# Side-chain swaps in a minibinder for an ascorbate-specific PTS EIIA component

The target is the ascorbate-specific PTS system EIIA component from Erysipelotrichales.

Target sequence: MLSEEYVRTNVSASDWRQAVNEVGSILVEKGKCDQEFINQMIETVDKLGPYMILLPDVALFHAPPGPYVHEPCLSFVTLKDPVYFSEFENQRIKCAFALGAVDSESHMTSIQQVAMLLQNQRFIELATNNGSLEELMESMKNTLD

Starting binder: MTDEERRSRILEGLLRIADQPFQEQGDDDEDDRERFAERLEELREIVGANDAIFERVLRRIRR

Backbone model:
Amino acid sequence: MLSEEYVRTNVSASDWRQAVNEVGSILVEKGKCDQEFINQMIETVDKLGPYMILLPDVALFHAPPGPYVHEPCLSFVTLKDPVYFSEFENQRIKCAFALGAVDSESHMTSIQQVAMLLQNQRFIELATNNGSLEELMESMKNTLD
Amino acid sequence: MTDEERRSRILEGLLRIADQPFQEQGDDDEDDRERFAERLEELREIVGANDAIFERVLRRIRR
Repeated sequence: MLSEEYVRTNVSASDWRQAVNEVGSILVEKGKCDQEFINQMIETVDKLGPYMILLPDVALFHAPPGPYVHEPCLSFVTLKDPVYFSEFENQRIKCAFALGAVDSESHMTSIQQVAMLLQNQRFIELATNNGSLEELMESMKNTLD
Repeated sequence: MTDEERRSRILEGLLRIADQPFQEQGDDDEDDRERFAERLEELREIVGANDAIFERVLRRIRR
């Protein structure tokens, strides 16, 4: 369940670490996670590489469940300019989710919601082509009813 | 990329993300393993893919 308060569009980030910061900070500001959650997501990319780039231009950042997540949560950003993973063959993203989970059940619920959005072609088109927040939220209503 | 290849790539990526917390929590409770397997089957249905990697993960969980 990805409500408007967890979505920001046209966010500026100069590298992938800043992109993780931007999408993760939404959850910290809303009290869903601690700052350590952001560090853990960065460590996950550093440790495992960029497997979280699920489609051209779409990433799903996450971290193992831990005390740094207080409630199940999901945030999403679109990026004003593409962000590149210079350490990983300069792979590119234009939007990203951050997923915080407290247990495997809530983790799967959030993953299933992301799965539905990844198959929504209108949502992906808007997210990767600087669609407005209003258009993006409207596209999700047709998927997540 | 074909529709099938796209859906397969989505499923593989989401499986890796889903499986990480399960491995770290252990897997010695048969009820928990079966519940997780059911949630993975739901994910496969949502994505609409049938993939050898999915079947291998499912077998490991259900051992």

All structures and binding outcomes here are computed predictions, not measurements.

## Ala18 to Gly

Might this variant bind more poorly than the parent sequence, meaning the best design so far?

Prediction: Yes, poorer binding is expected. Either residue only grazes target His107, Met108 and Ile111. New hydrogen bonds form elsewhere, but binder Arg39 loses two, and Leu43 stops packing against target Gln112. Glycine's flexibility may unsettle the first helix.

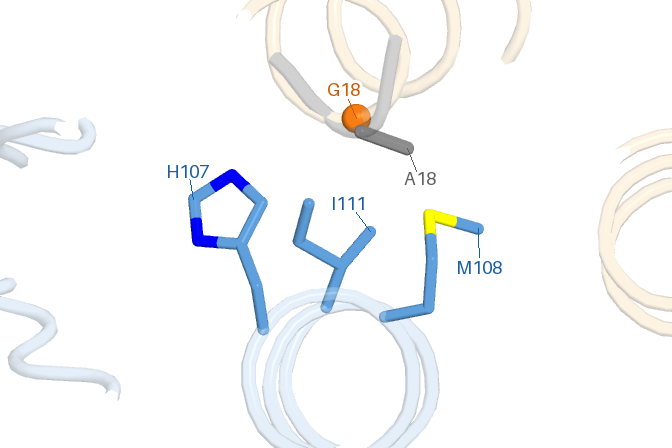
Ala18 to Gly near target His107, Met108 and Ile111, with the old side chain gray, the new one orange and target residues blue. Each close-up shows one of several predicted models, with close polar atoms joined by dashes; the text follows the consensus of the predictions, so the two can differ.

## Arg39 to Ser

Does this variant bind less well than the parent sequence?

Prediction: Yes, less well. Arginine, on the second helix, forms a salt bridge with target Glu105 and side-chain hydrogen bonds with Thr109 and Gln112. Short, neutral serine keeps only the Met108 packing and a backbone bond to Gln112, which probably explains the loss.

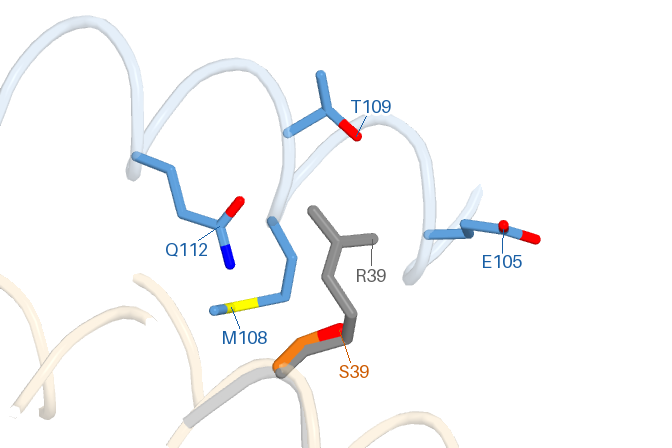
Arg39 to Ser with target Glu105, Met108, Thr109 and Gln112.

## Glu42 to Asp

Would you expect this swap to loosen the binder's hold?

Prediction: Yes, it loosens. Glutamate hydrogen-bonds to target Gln112 from the second helix. Aspartate has the same charge but is one carbon shorter and hardly reaches it, suggesting that length matters.

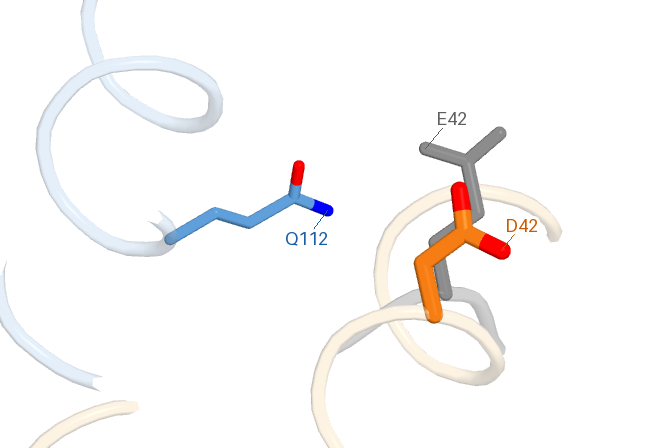
Glu42 to Asp with target Gln112.

## Leu14 to Ile

Does this variant gain or lose affinity?

Prediction: It loses a great deal, and no reliable bound structure emerges. Leucine, on the first helix, nestles against target Leu54, Ile111 and Ala115. Isoleucine is similarly hydrophobic but branches nearer the backbone, a shape this patch may not accept.

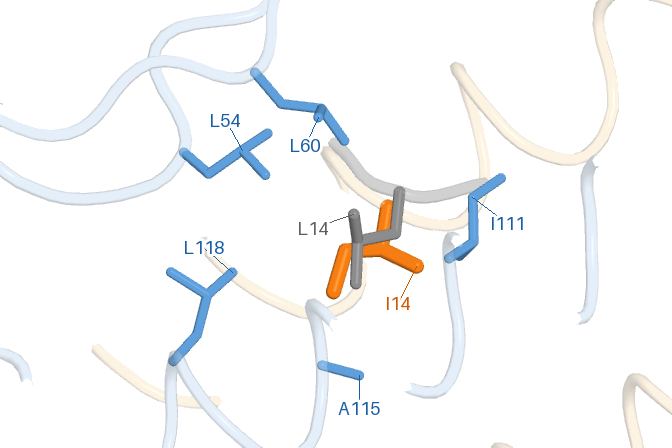
Leu14 to Ile with target Leu54, Leu60, Ile111, Ala115 and Leu118.

## Glu24 to Leu

Would this variant bind less well than the parent sequence?

Prediction: Yes, less well. Glutamate, on the first helix, just brushes target Pro64, while leucine makes no lasting contact. Binder Ile17 also loses its packing against target Tyr51, but the contacts offer no clear cause.

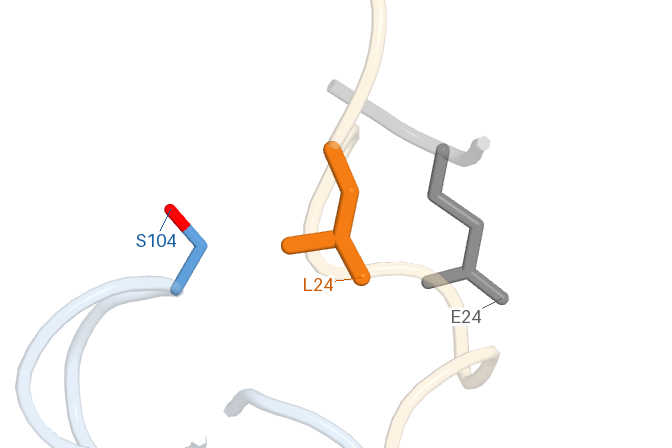
Glu24 to Leu with target Ser104, the old binder overlaid on the new pose.

## Glu42 to Arg

Could this swap strengthen binding?

Prediction: No, it likely weakens it. Arginine rests against target Gln112 without glutamate's hydrogen bond, and binder Arg39 loses its side-chain bond to that residue too. Both replacements for Glu42 give up its bond, so glutamate's reach and hydrogen-bond-accepting tip seem to matter together.

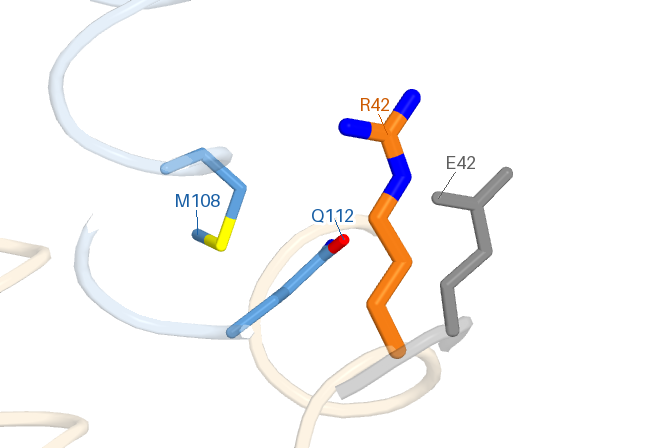
Glu42 to Arg with target Met108 and Gln112.

## Val47 to Arg

Might this variant bind more poorly?

Prediction: Yes, far poorer binding is expected, with no dependable pose. Valine, on the second helix, lies at the fringe of target Ala115 and Gln119. A long, charged side chain may be hard to accommodate there.

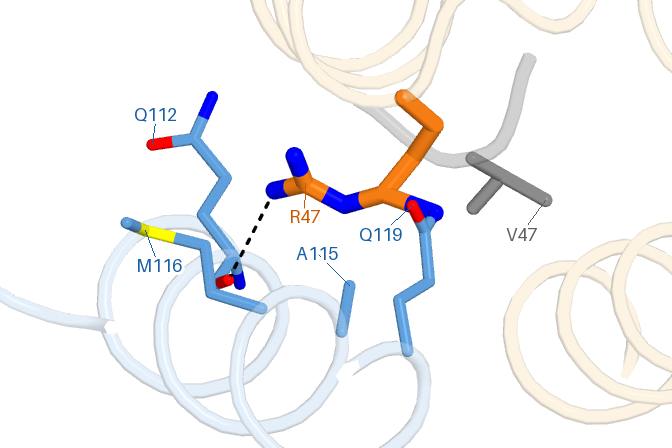
Val47 to Arg with target Gln112, Ala115, Met116 and Gln119.

## Leu43 to Asp

Does this variant bind less well than the parent sequence?

Prediction: Yes, much less well, and its placement is uncertain. Leucine, on the second helix, packs against target Met108, Ile111 and Gln112. Aspartate would bring a charge to this largely hydrophobic surface, probably at a steep cost in shedding water.

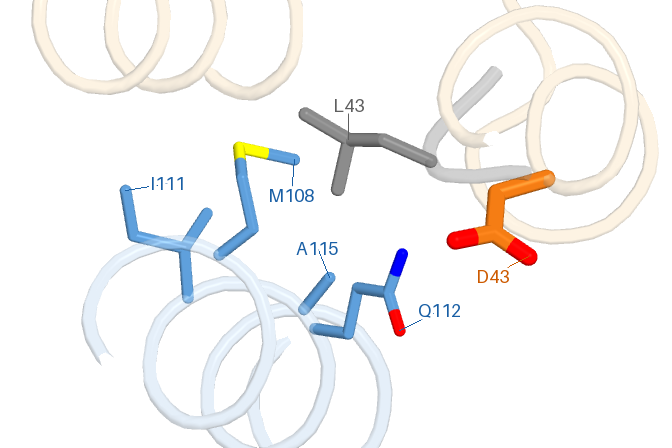
Leu43 to Asp overlaid on the earlier design's pose, with target Met108, Ile111, Gln112 and Ala115.

## Ile46 to Val

Would you expect this swap to loosen the binder's hold?

Prediction: Yes, it loosens greatly. Valine keeps this second-helix position's packing against target Gln112 and Met116 and its backbone bond to Gln119, but loses Ala115. Binder Phe36 also leaves target Met108, and Arg39 loses its links to target Glu105 and Thr109. One missing carbon may change how the whole helix sits.

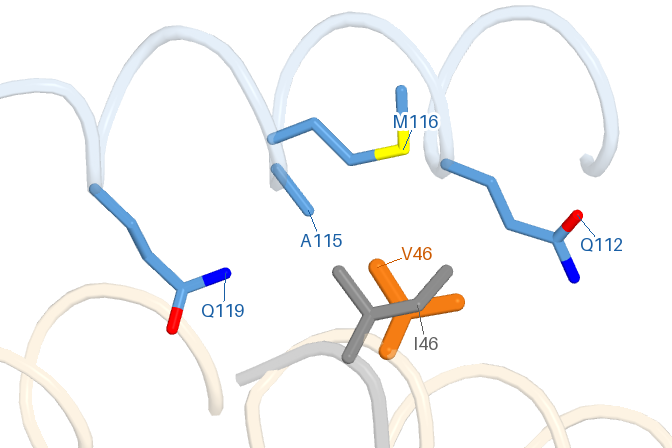
Ile46 to Val with target Gln112, Ala115, Met116 and Gln119.

## Leu43 to Asn

Does this variant gain or lose affinity?

Prediction: It loses heavily and has no trustworthy pose. Neutral asparagine fares much as aspartate does, so charge alone seems not to be the trouble. Leucine's place against target Met108 and Ile111 apparently calls for a nonpolar group.

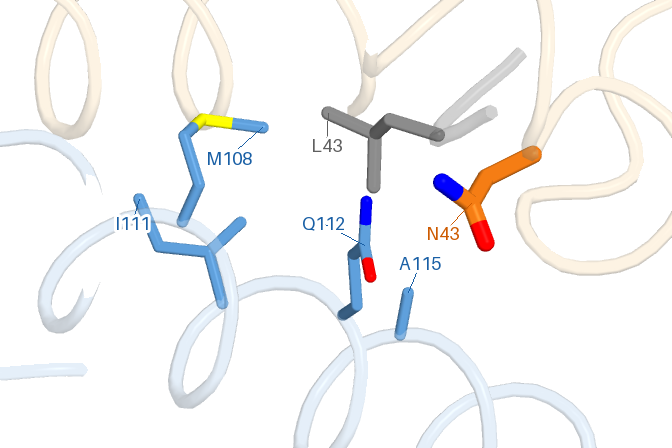
Leu43 to Asn overlaid on the earlier design's pose, with target Met108, Ile111, Gln112 and Ala115.

## Val47 to Ile

Would this variant bind less well than the parent sequence?

Prediction: No, about as well. Isoleucine turns valine's glancing touch on target Ala115 into real packing, without evident benefit. The position seems to tolerate modest hydrophobic growth, though not arginine. Valine is retained.

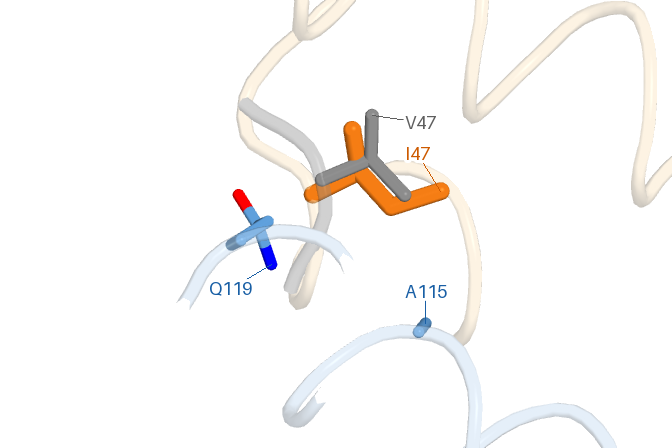
Val47 to Ile with target Ala115 and Gln119.

## Leu43 to Val

Could this swap strengthen binding?

Prediction: No, it likely weakens it. Valine only skims target Met108, Ile111 and Gln112, where leucine packs, and binder Arg39 loses its backbone bond to Gln112. The loss is milder than with the polar swaps, suggesting a need for both hydrophobicity and reach.

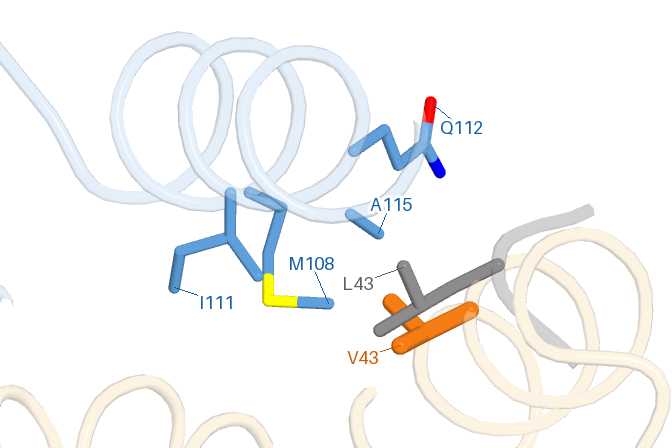
Leu43 to Val with target Met108, Ile111, Gln112 and Ala115.

## Arg7 to Lys

Might this variant bind more poorly?

Prediction: No, binding should be similar. Both side chains are long and positive, and both merely graze target Gln119 from the first helix. The parent sequence is still the starting design.

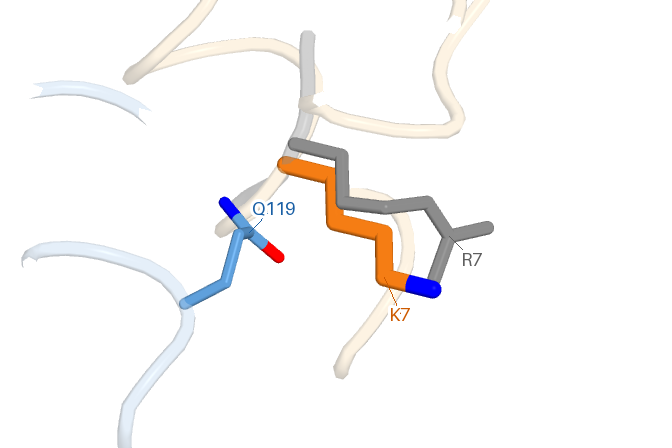
Arg7 to Lys with target Gln119.

## Glu24 to Gln

Does this variant bind less well than the parent sequence?

Prediction: No, it binds better. Glutamine gives up the faint touch on target Pro64, but neighboring binder Gln25 gains a hydrogen bond to the backbone of target Pro65. Leucine also removes the charge and does worse, so a neutral yet polar residue may be what helps. This variant becomes the parent sequence.

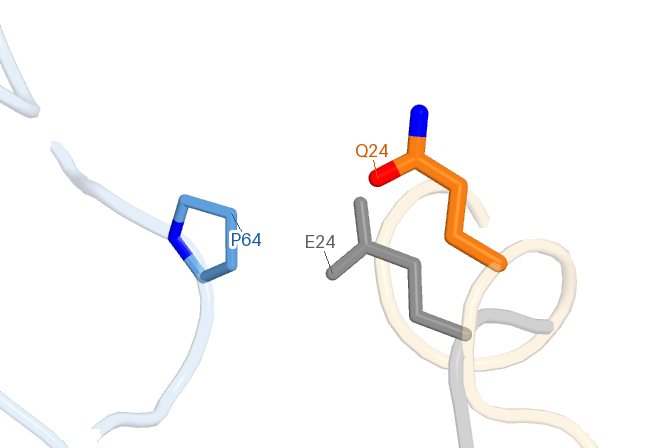
Glu24 to Gln with target Pro64.

## Pro21 to Tyr

Would you expect this swap to loosen the binder's hold?

Prediction: No, it tightens it. In the parent sequence, this first-helix proline packs against target Pro64 and Pro65. Tyrosine keeps both, adds Ala101, Asp103, Ser104 and His107, and hydrogen-bonds to the Ala101 backbone. Binder Gln24 and Gln25 also settle against the target's prolines.

The ring's wider coverage plausibly outweighs the losses: binder Ile17 leaves target Tyr51, and the hydrogen bonds from Ile17 to target His107 and Gln25 to target Pro65 disappear. Tyr21 joins Gln24 in the parent sequence.

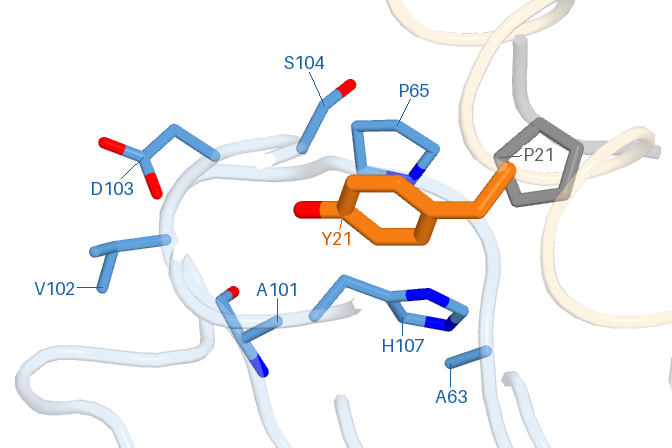
Pro21 to Tyr with target Ala63, Pro65, Ala101, Val102, Asp103, Ser104 and His107.

## Leu15 to Met

Does this variant gain or lose affinity?

Prediction: Neither; affinity is about the same. This first-helix position makes no persistent target contact with either hydrophobic residue. Elsewhere, binder Ile17 regains target Tyr51 and Gln25 bonds to the backbone of target Ser104, without clear advantage. Leucine stays.

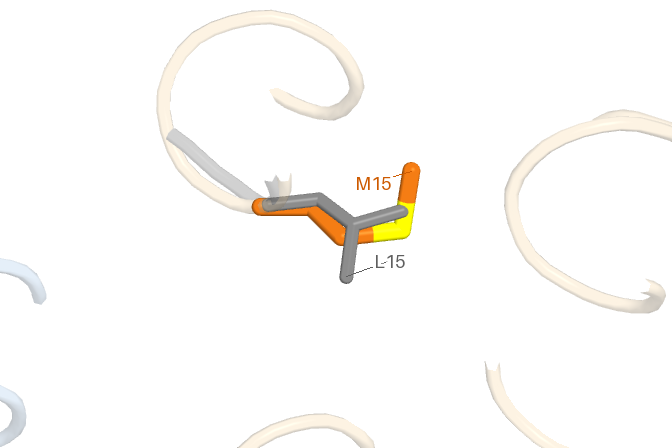
Leu15 to Met, with no target residue close enough to draw.

## Phe22 to Gly

Would this variant bind less well than the parent sequence?

Prediction: Yes, far less well. Phenylalanine only brushes target Ser104, and glycine has no stable contact. Yet binder Arg9 loses target Leu54 and Leu55, and binder Leu40 loses target Met108. These distant changes suggest that Phe22 supports the binder's own structure, which glycine may destabilize. The swap is dropped.

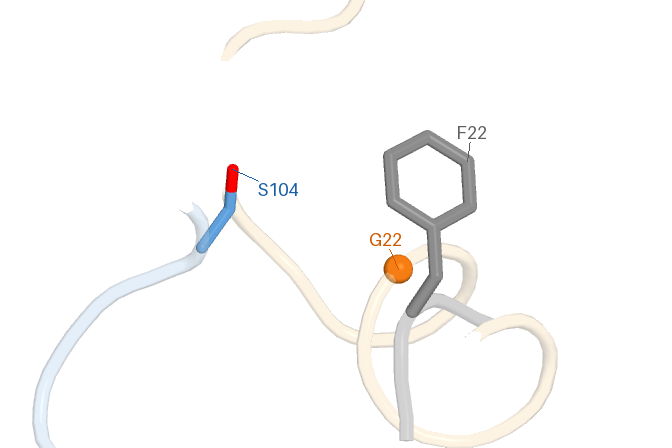
Phe22 to Gly with target Ser104.

## What this target wants from a binder

The best design carries Glu24 to Gln and Pro21 to Tyr. It is predicted to bind far better than the starting design, with a confidently modelled interface.

Final binder: MTDEERRSRILEGLLRIADQYFQQQGDDDEDDRERFAERLEELREIVGANDAIFERVLRRIRR

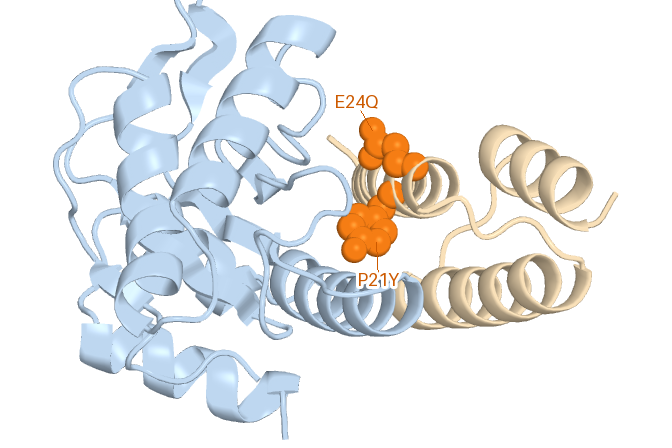
The final complex, with the target pale blue, the binder pale orange and side chains that differ from the start as orange spheres.

The predictions favor closely fitted hydrophobic side chains against the target helix bearing Ile111 and Ala115: leucine at binder positions 14 and 43, and isoleucine at 46. Binder Ile10 and Ile17 extend this packing, though neither is varied.

On the polar side, they favor binder Arg39 for its reach to target Glu105, Thr109 and Gln112, and binder Glu42 for its bond to Gln112. Near the target's Pro64 and Pro65 loop, they favor a large, hydrogen-bonding tyrosine at 21 and a neutral, polar glutamine at 24.

Conservative swaps at binder positions 7, 15 and 47 appear tolerated. The predictions argue against shortening 39, 42, 43 or 46, shifting the branch at 14, polar groups at 43, leucine at 24, arginine at 42 or 47, and glycine at 18 or 22, even though those last two positions hardly touch the target.